# Nanobody replacements against a Pseudomonas acyl carrier protein

The target was acyl carrier protein from Pseudomonas: MDKADISSRIKEIIANKVGVPEGDVSEKSRFIDDLGADSLDLVELMMAVEDEFETVITDDEAESIKTVGQAIDLIFTKAR

The starting binder was this nanobody, numbered sequentially along its chain: QVQLVESGGSLVQPGGSLRLSCAASGRTDSILLIGWFRQAPGKEREFVAAISWRGGITNYADSAKGRFTLSRDNTKNTVYLQMNSLKPDDTAVYYCAALTETSSLTEEEGYAYWGQGTQVTVSS

Folding the sequences together gives this model.
Amino acid sequence: MDKADISSRIKEIIANKVGVPEGDVSEKSRFIDDLGADSLDLVELMMAVEDEFETVITDDEAESIKTVGQAIDLIFTKAR
Amino acid sequence: QVQLVESGGSLVQPGGSLRLSCAASGRTDSILLIGWFRQAPGKEREFVAAISWRGGITNYADSAKGRFTLSRDNTKNTVYLQMNSLKPDDTAVYYCAALTETSSLTEEEGYAYWGQGTQVTVSS
């Protein structure tokens, strides 16, 4: 699975969860400051990403992710 | 498909502590998240806290923040709710529930599987 495919799938998940058009989600978008996600949204997002990519995102990893690009990079490094 | 069994509910004094357990069996690989809900006498069931099944990512209702801590033991398919500084307002039947499809984690309607509940009573 290449990085462009991961990016597209993660952006779709994020757009659906926070209720914005997919085109308004960029790699530089910050979950809290730009997309308005609260702590509940972040848990729901990480759960959906874990499910989509059949992977594990630890609490420490989830806390370190501030932008969409960071989430994409994390999943890319976990690619099986 | 997924079975959940709560345990650990008891009578405690205000300021006391309890640890609740939620043991999962069956198709536990289908679990995305375990949520805890509670229902006090005469009230609707309300969200308390949730933990993601794979990564252990937690979220707490305002009433639980700072007092309750979720953890999990992956080797036993069990989630624990450590409740500290208990107050009479915490008196309720506590339920664990499994979310198996992405949904809002604070709304009980998204949870497909429920335990039978364990009674917590905080009495002065």
């Amino acid at each position: 699975m290449d990085k462009a495919d991961i990016s597209s799938r993660i952006k779709e998940i994020i757009a659906n969860k926070v209720g914005v058009p997919e085109g308004d989600v960029s790699e530089k978008s910050r979950f809290i400051d730009d997309l308005g996600a609260d702590s509940l949204d972040l848990v729901e997002l990480m759960m959906a990403v874990e499910d989509e990519f059949e992977t594990v995102i630890t609490d420490d990893e989830a806390e370190s992710i501030k932008t969409v690009g960071q989430a994409i990079d994390l999943i890319f490094t976990k690619a099986r | 498909q997924v079975q959940l069994v709560e345990s650990g509910g008891s009578l405690v004094q205000p300021g006391g502590s309890l640890r609740l357990s939620c043991a999962a069996s069956g198709r536990t690989d289908s679990i995305l998240l375990i949520g805890w809900f509670r229902q006090a006498p005469g009230k609707e069931r309300e969200f308390v806290a949730a933990i993601s099944w794979r990564g252990g990512i937690t979220n707490y209702a305002d009433s639980a923040k700072g007092r309750f801590t979720l953890s999990r033991d992956n080797t036993k398919n069990t989630v624990y709710l450590q409740m500290n500084s208990l107050k009479p307002d915490d008196t309720a039947v506590y339920y664990c529930a499994a979310l198996t499809e992405t949904s809002s984690l604070t709304e009980e309607e998204g949870y497909a599987y429920w335990g039978q509940g364990t009674q917590v009573t905080v009495s002065s």

All structures and outcomes here were computed predictions, not assay measurements.

## Round 1: Leu105→Arg

The binder's Leu105, in CDR3, packed against target Leu40, Val43 and Glu44, and its backbone hydrogen-bonded to Glu44. With Leu105→Arg, the binder was predicted to hold the target less firmly, so the starting design stayed. No reliable pose emerged. A charged group probably suited the nonpolar Leu40 and Val43 poorly, despite the nearby glutamate.

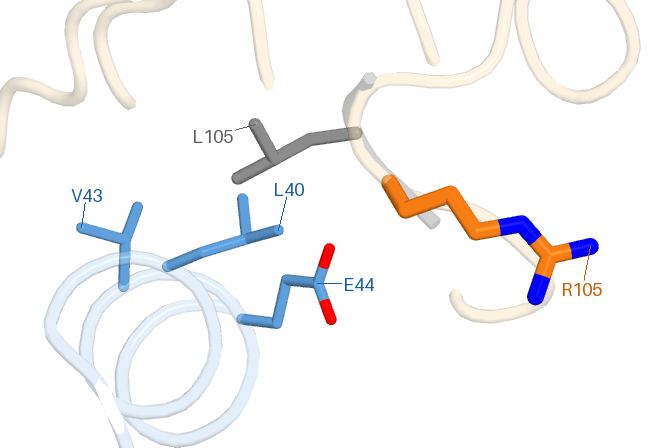
Leu105→Arg laid onto the earlier pose, with the old side chain gray, the new one orange, and target Leu40, Val43 and Glu44 blue. Dashes in these pictures mark polar contacts in a single prediction; the description keeps to bonds found in a majority of the models.

## Round 2: Ser104→Ile

Ser104 in CDR3 only grazed target Glu44. Checked in silico, Ser104→Ile looked like a downgrade and was dropped. The binder's placement became uncertain, perhaps because a bulky nonpolar group fitted badly beside the acid.

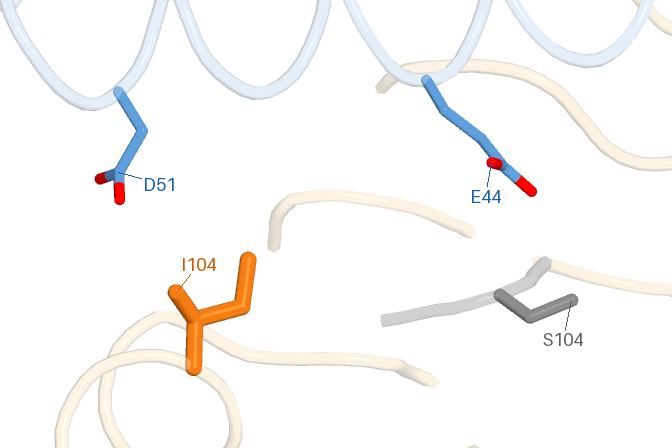
Ser104→Ile on the earlier pose, with target Glu44 and Asp51.

## Round 3: Leu33→Tyr

Leu33 in CDR1 rested against target Met47. When Leu33→Tyr went into the binder, predicted affinity fell, and leucine stayed. No dependable pose was found; the rigid ring may have been too large for the space.

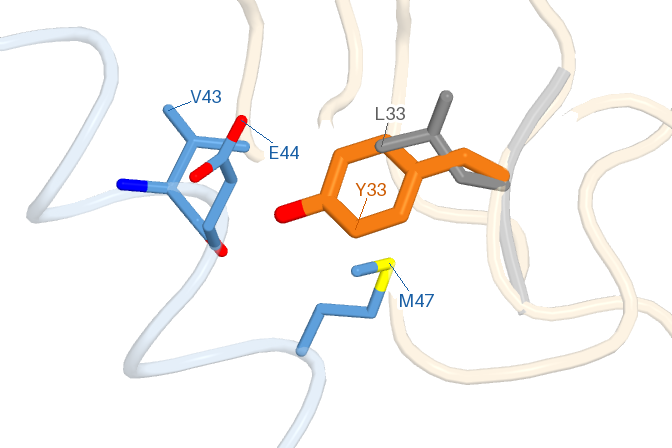
Leu33→Tyr on the earlier pose, with target Val43, Glu44 and Met47.

## Round 4: Leu33→Ile

The same leucine, against target Met47, was exchanged for its isomer. The computed outcome of Leu33→Ile was no real change in binding, and it was not carried forward. Ile33 lay against target Ser39 and Leu40 instead, while binder Asn59 gained a hydrogen bond to the Ser39 backbone. An aliphatic side chain of this size seemed acceptable, even with different partners.

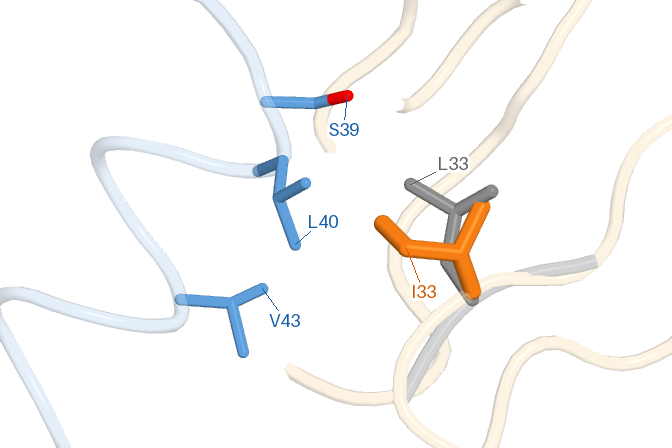
Leu33→Ile, with the old binder laid onto the new pose beside target Ser39, Leu40 and Val43.

## Round 5: Ser104→Gly

Ser104→Gly removed the CDR3 side chain that brushed target Glu44. The prediction marked it as probably neutral, and serine was retained. Gly104 made no lasting contact, and the pose shifted. Binder Leu33, Arg54 and Asn59 gained packing against target Val43, Met46 and Ile32 respectively, while binder Leu105 left target Leu40. These changes may have cancelled out.

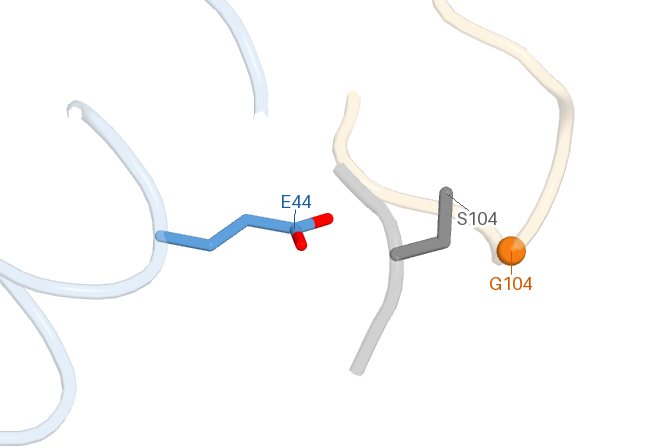
Ser104→Gly, with target Glu44.

## Round 6: Ile57→Tyr

The binder's Ile57, in CDR2, sat against target Val43, Met46 and Ala62. With Ile57→Tyr, the modelled binder held the target less firmly, and the replacement was discarded. Its pose was unresolved, but this nonpolar patch plausibly suited a compact side chain better than a long ring with a hydroxyl.

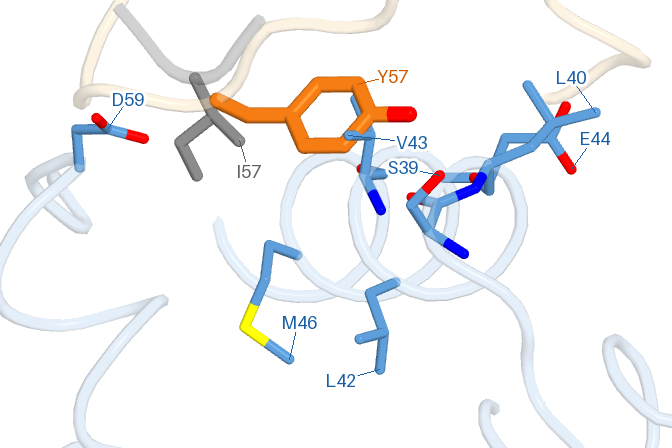
Ile57→Tyr on the earlier pose, with target residues including Val43, Met46 and Asp59.

## Round 7: Gly56→Lys

Gly56 in CDR2 scarcely reached target Asp59. In silico, Gly56→Lys looked like a step down and was set aside. Although lysine could in principle pair with aspartate, there was no trustworthy pose to support such a pairing.

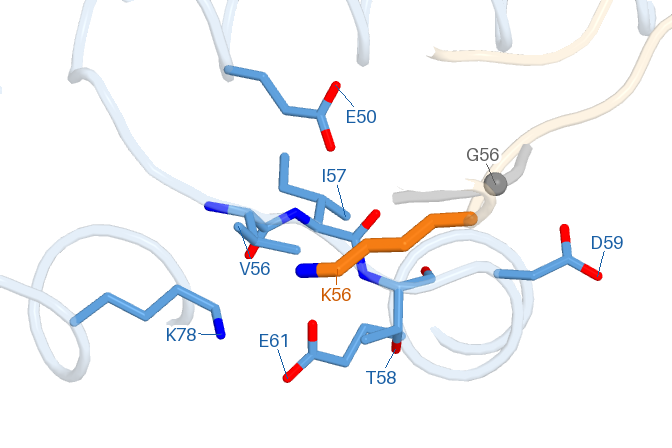
Gly56→Lys on the earlier pose, with target residues including Glu50, Asp59 and Glu61.

## Round 8: Gly56→Asn

Gly56→Asn put a smaller, uncharged group at the same marginal contact with target Asp59. When it went in, predicted affinity dropped, so glycine stayed. The pose was again uncertain. Losses with two different side chains suggested that the loop needed glycine's small size or backbone freedom.

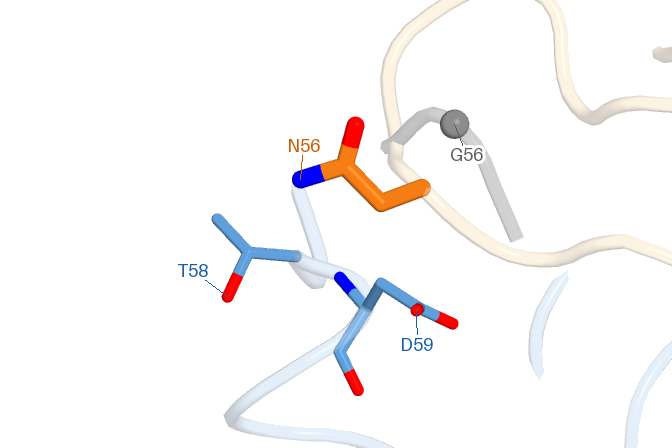
Gly56→Asn on the earlier pose, with target Thr58 and Asp59.

## Round 9: Ser103→Asp

Ser103 in CDR3 lightly touched target Glu44 and Met47. The outcome of Ser103→Asp was a predicted loss of binding, and it was not kept. No convincing pose formed, possibly because the acidic target surface repelled the added negative charge.

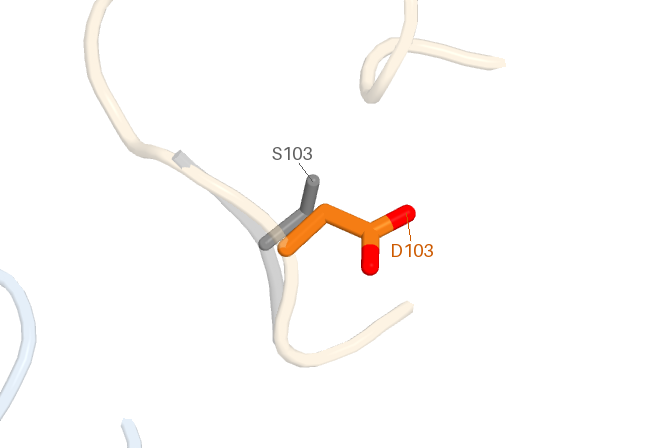
Ser103→Asp on the earlier pose, with no target residue near enough to draw.

## Round 10: Leu33→Gln

Leu33→Gln placed an amide where the CDR1 leucine met target Met47. The prediction indicated a probably worse binder, with no settled pose, and leucine remained. Taken with tyrosine and isoleucine, this suggested a preference for a medium-sized aliphatic side chain.

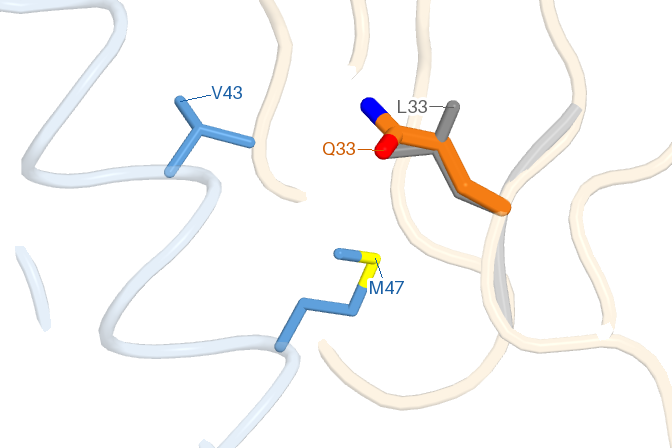
Leu33→Gln on the earlier pose, with target Val43 and Met47.

## Round 11: Gly55→Gln

The backbone of Gly55 in CDR2 hydrogen-bonded to target Glu50 and to the backbone of target Asp59. With Gly55→Gln, the binder was expected to grip less firmly, leaving the start as the best design so far. The variant could not be placed reliably. Glutamine may have disturbed those bonds without supplying enough packing in return.

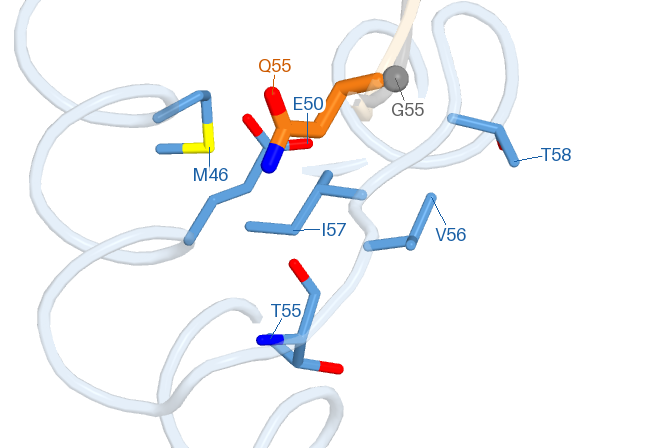
Gly55→Gln on the earlier pose, with target residues including Met46, Glu50 and Ile57.

## Round 12: Asn59→Phe

Asn59 in CDR2 leaned on target Leu40. Checked in silico, Asn59→Phe looked like a large upgrade and gave the new best design so far. Phe59 packed against target Ser39, Leu40 and Val43. Its ring probably covered this largely nonpolar stretch of helix better than a small polar amide could.

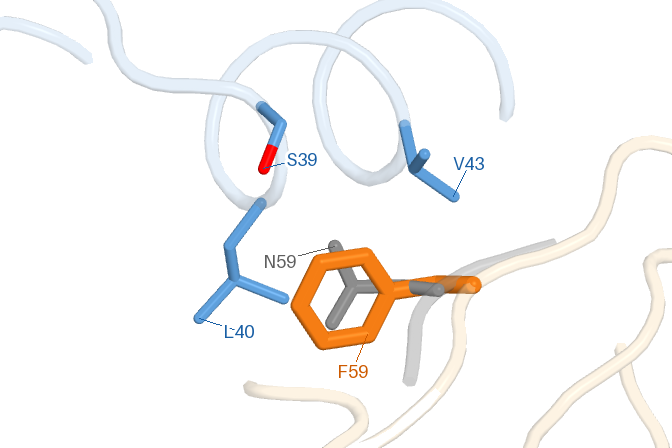
Asn59→Phe, with target Ser39, Leu40 and Val43.

## Round 13: Thr102→Ser

In the Phe59 design, Thr102 in CDR3 skimmed target Met47, Ala48 and Asp51. When Thr102→Ser was introduced, computed affinity fell, so threonine stayed. Ser102 had no consistent contact. Binder Arg54 gained packing against target Glu50, but binder Gly55 lost its backbone bond to target Asp59. Threonine's methyl group may have helped seat the binder.

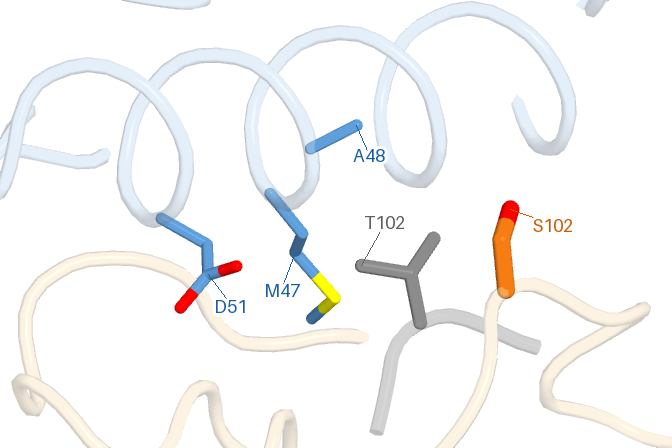
Thr102→Ser, with target Met47, Ala48 and Asp51.

## Round 14: Ser52→Lys

Ser52 in CDR2 made only glancing contact with target Glu50. The predicted outcome of Ser52→Lys was a large loss of binding, and it was rejected. No credible pose remained. Crowding by the long side chain probably outweighed any attraction to the glutamate.

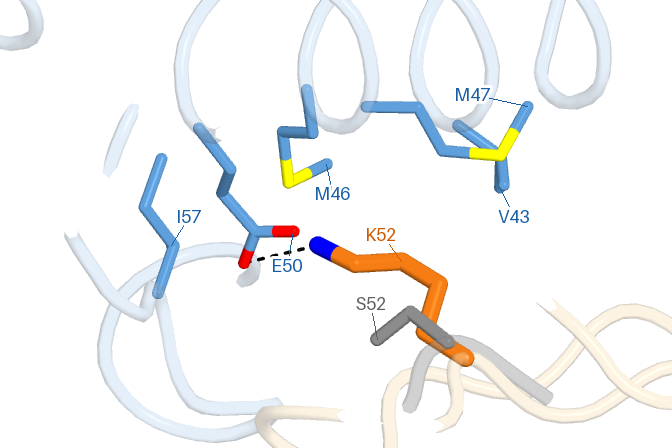
Ser52→Lys, with target residues including Met46, Met47 and Glu50.

## Round 15: Thr58→Asp

The binder's Thr58, in CDR2, just reached target Val43 and Asp59. By prediction, Thr58→Asp probably made a worse binder, and it was dropped. Asp58 sat close to the like-charged Asp59, whose backbone bond with binder Gly55 disappeared. Repulsion was the likely cause.

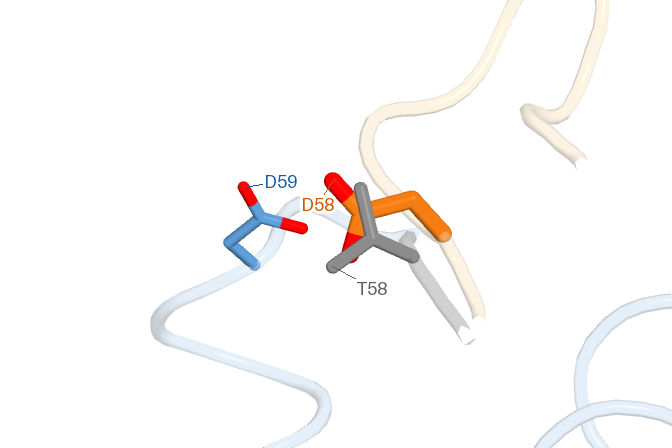
Thr58→Asp, with target Asp59.

## Round 16: Leu32→Ile

Leu32 in CDR1 lay against target Met47 and Asp51. With Leu32→Ile, the binder was predicted to hold the target far less firmly, so the Phe59 design stood. Without a reliable pose, contacts could not explain so large an effect, though branching next to the backbone may have fitted poorly.

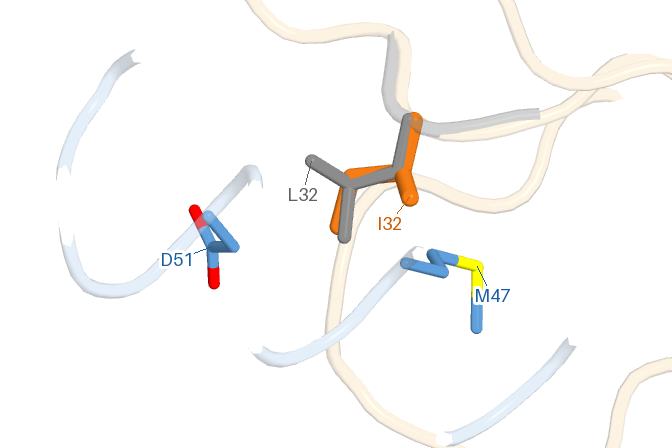
Leu32→Ile on the earlier pose, with target Met47 and Asp51.

## Round 17: Leu32→Arg

Leu32→Arg brought a long, positive side chain to the same contact with target Met47 and Asp51. In silico it looked like an upgrade, and it joined Phe59 in the best design so far. Arg32 still packed against Met47, hydrogen-bonded to its backbone, and formed salt bridges with target Glu50 and Asp51. Its flexible stem probably stood in for leucine while its tip matched the acids.

The pose also shifted. Binder Gly55 gained a backbone hydrogen bond to target Asp59, and binder Ile57 and Thr58 engaged target Ser39. Binder Leu33 left Met47, and binder Arg54 lost its bonds to the backbones of target Glu50 and Thr55.

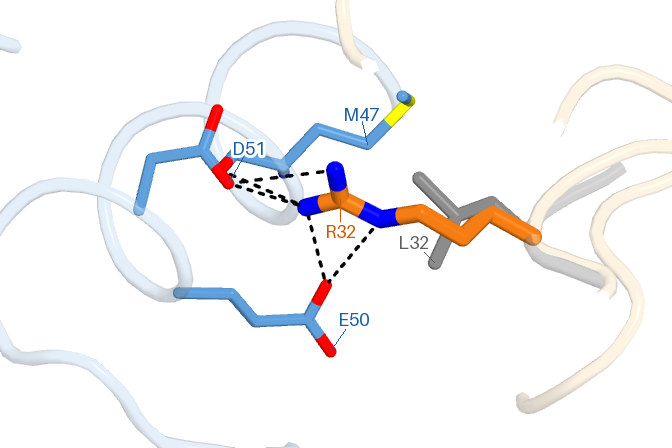
Leu32→Arg, with the old binder laid onto the new pose beside target Met47, Glu50 and Asp51.

## Round 18: Gly55→Trp

Gly55 in CDR2 now offered a backbone hydrogen bond to target Asp59. When Gly55→Trp went into the binder, predicted affinity rose, and the replacement was kept. Trp55 spread across target Val43, Met46, Met47, Glu50, Asp59 and Ala62, and hydrogen-bonded to the backbone of target Ile57. The broad indole probably buried enough surface to repay the loss of glycine. Glutamine apparently had not, although it was tried in an earlier design.

Binder Leu33 regained Met47, binder Ser52 met Val43, and binder Arg54 formed a salt bridge with Glu50. In exchange, binder Thr58, Arg72 and Leu99 lost their respective contacts with target Ser39, Asp59 and Met47.

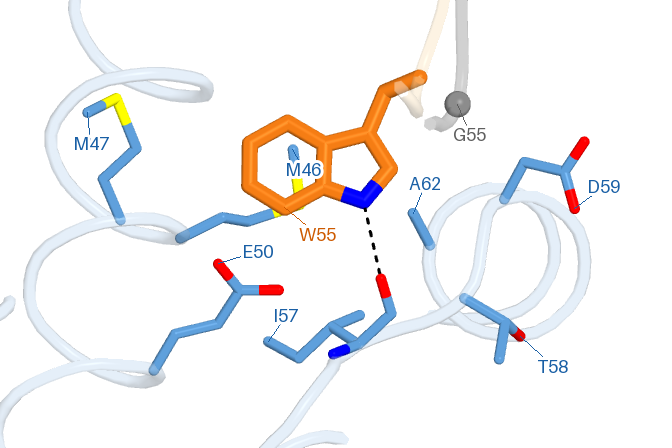
Gly55→Trp, with target residues including Met46, Met47, Glu50 and Ile57.

## What the target wanted from a binder

The overall best design carried Leu32→Arg + Gly55→Trp + Asn59→Phe and was predicted to bind far better than the start: QVQLVESGGSLVQPGGSLRLSCAASGRTDSIRLIGWFRQAPGKEREFVAAISWRWGITFYADSAKGRFTLSRDNTKNTVYLQMNSLKPDDTAVYYCAALTETSSLTEEEGYAYWGQGTQVTVSS

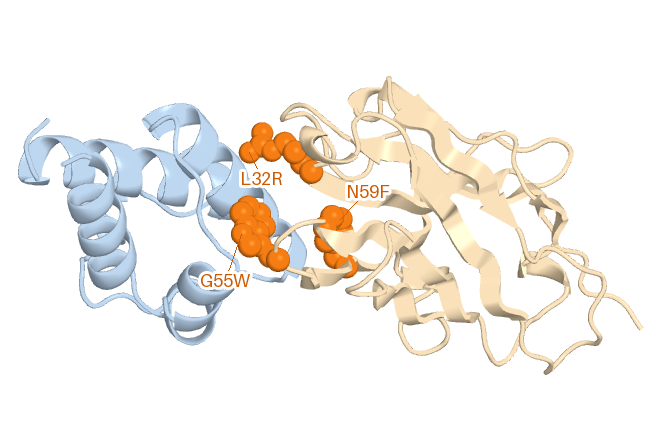
The final complex, with the target pale blue, the binder pale orange and the replaced side chains as orange spheres.

The predictions favored nonpolar cover over the target's helical Leu40, Val43, Met46 and Met47. On the binder, that meant aromatic rings at positions 55 and 59 and aliphatic side chains at 33, 57 and 105. They also favored positive charge within reach of target Glu50 and Asp51, supplied by binder Arg32 and Arg54, with binder Thr102 hydrogen-bonding to Asp51.

They argued against aspartate at binder positions 58 and 103, larger side chains at 52, 56 and 104, tyrosine at 33 or 57, glutamine at 33 or 55, and isoleucine at 32. Even on this acidic surface, added positive charge was favored only at position 32, and was disfavored at 52, 56 and 105.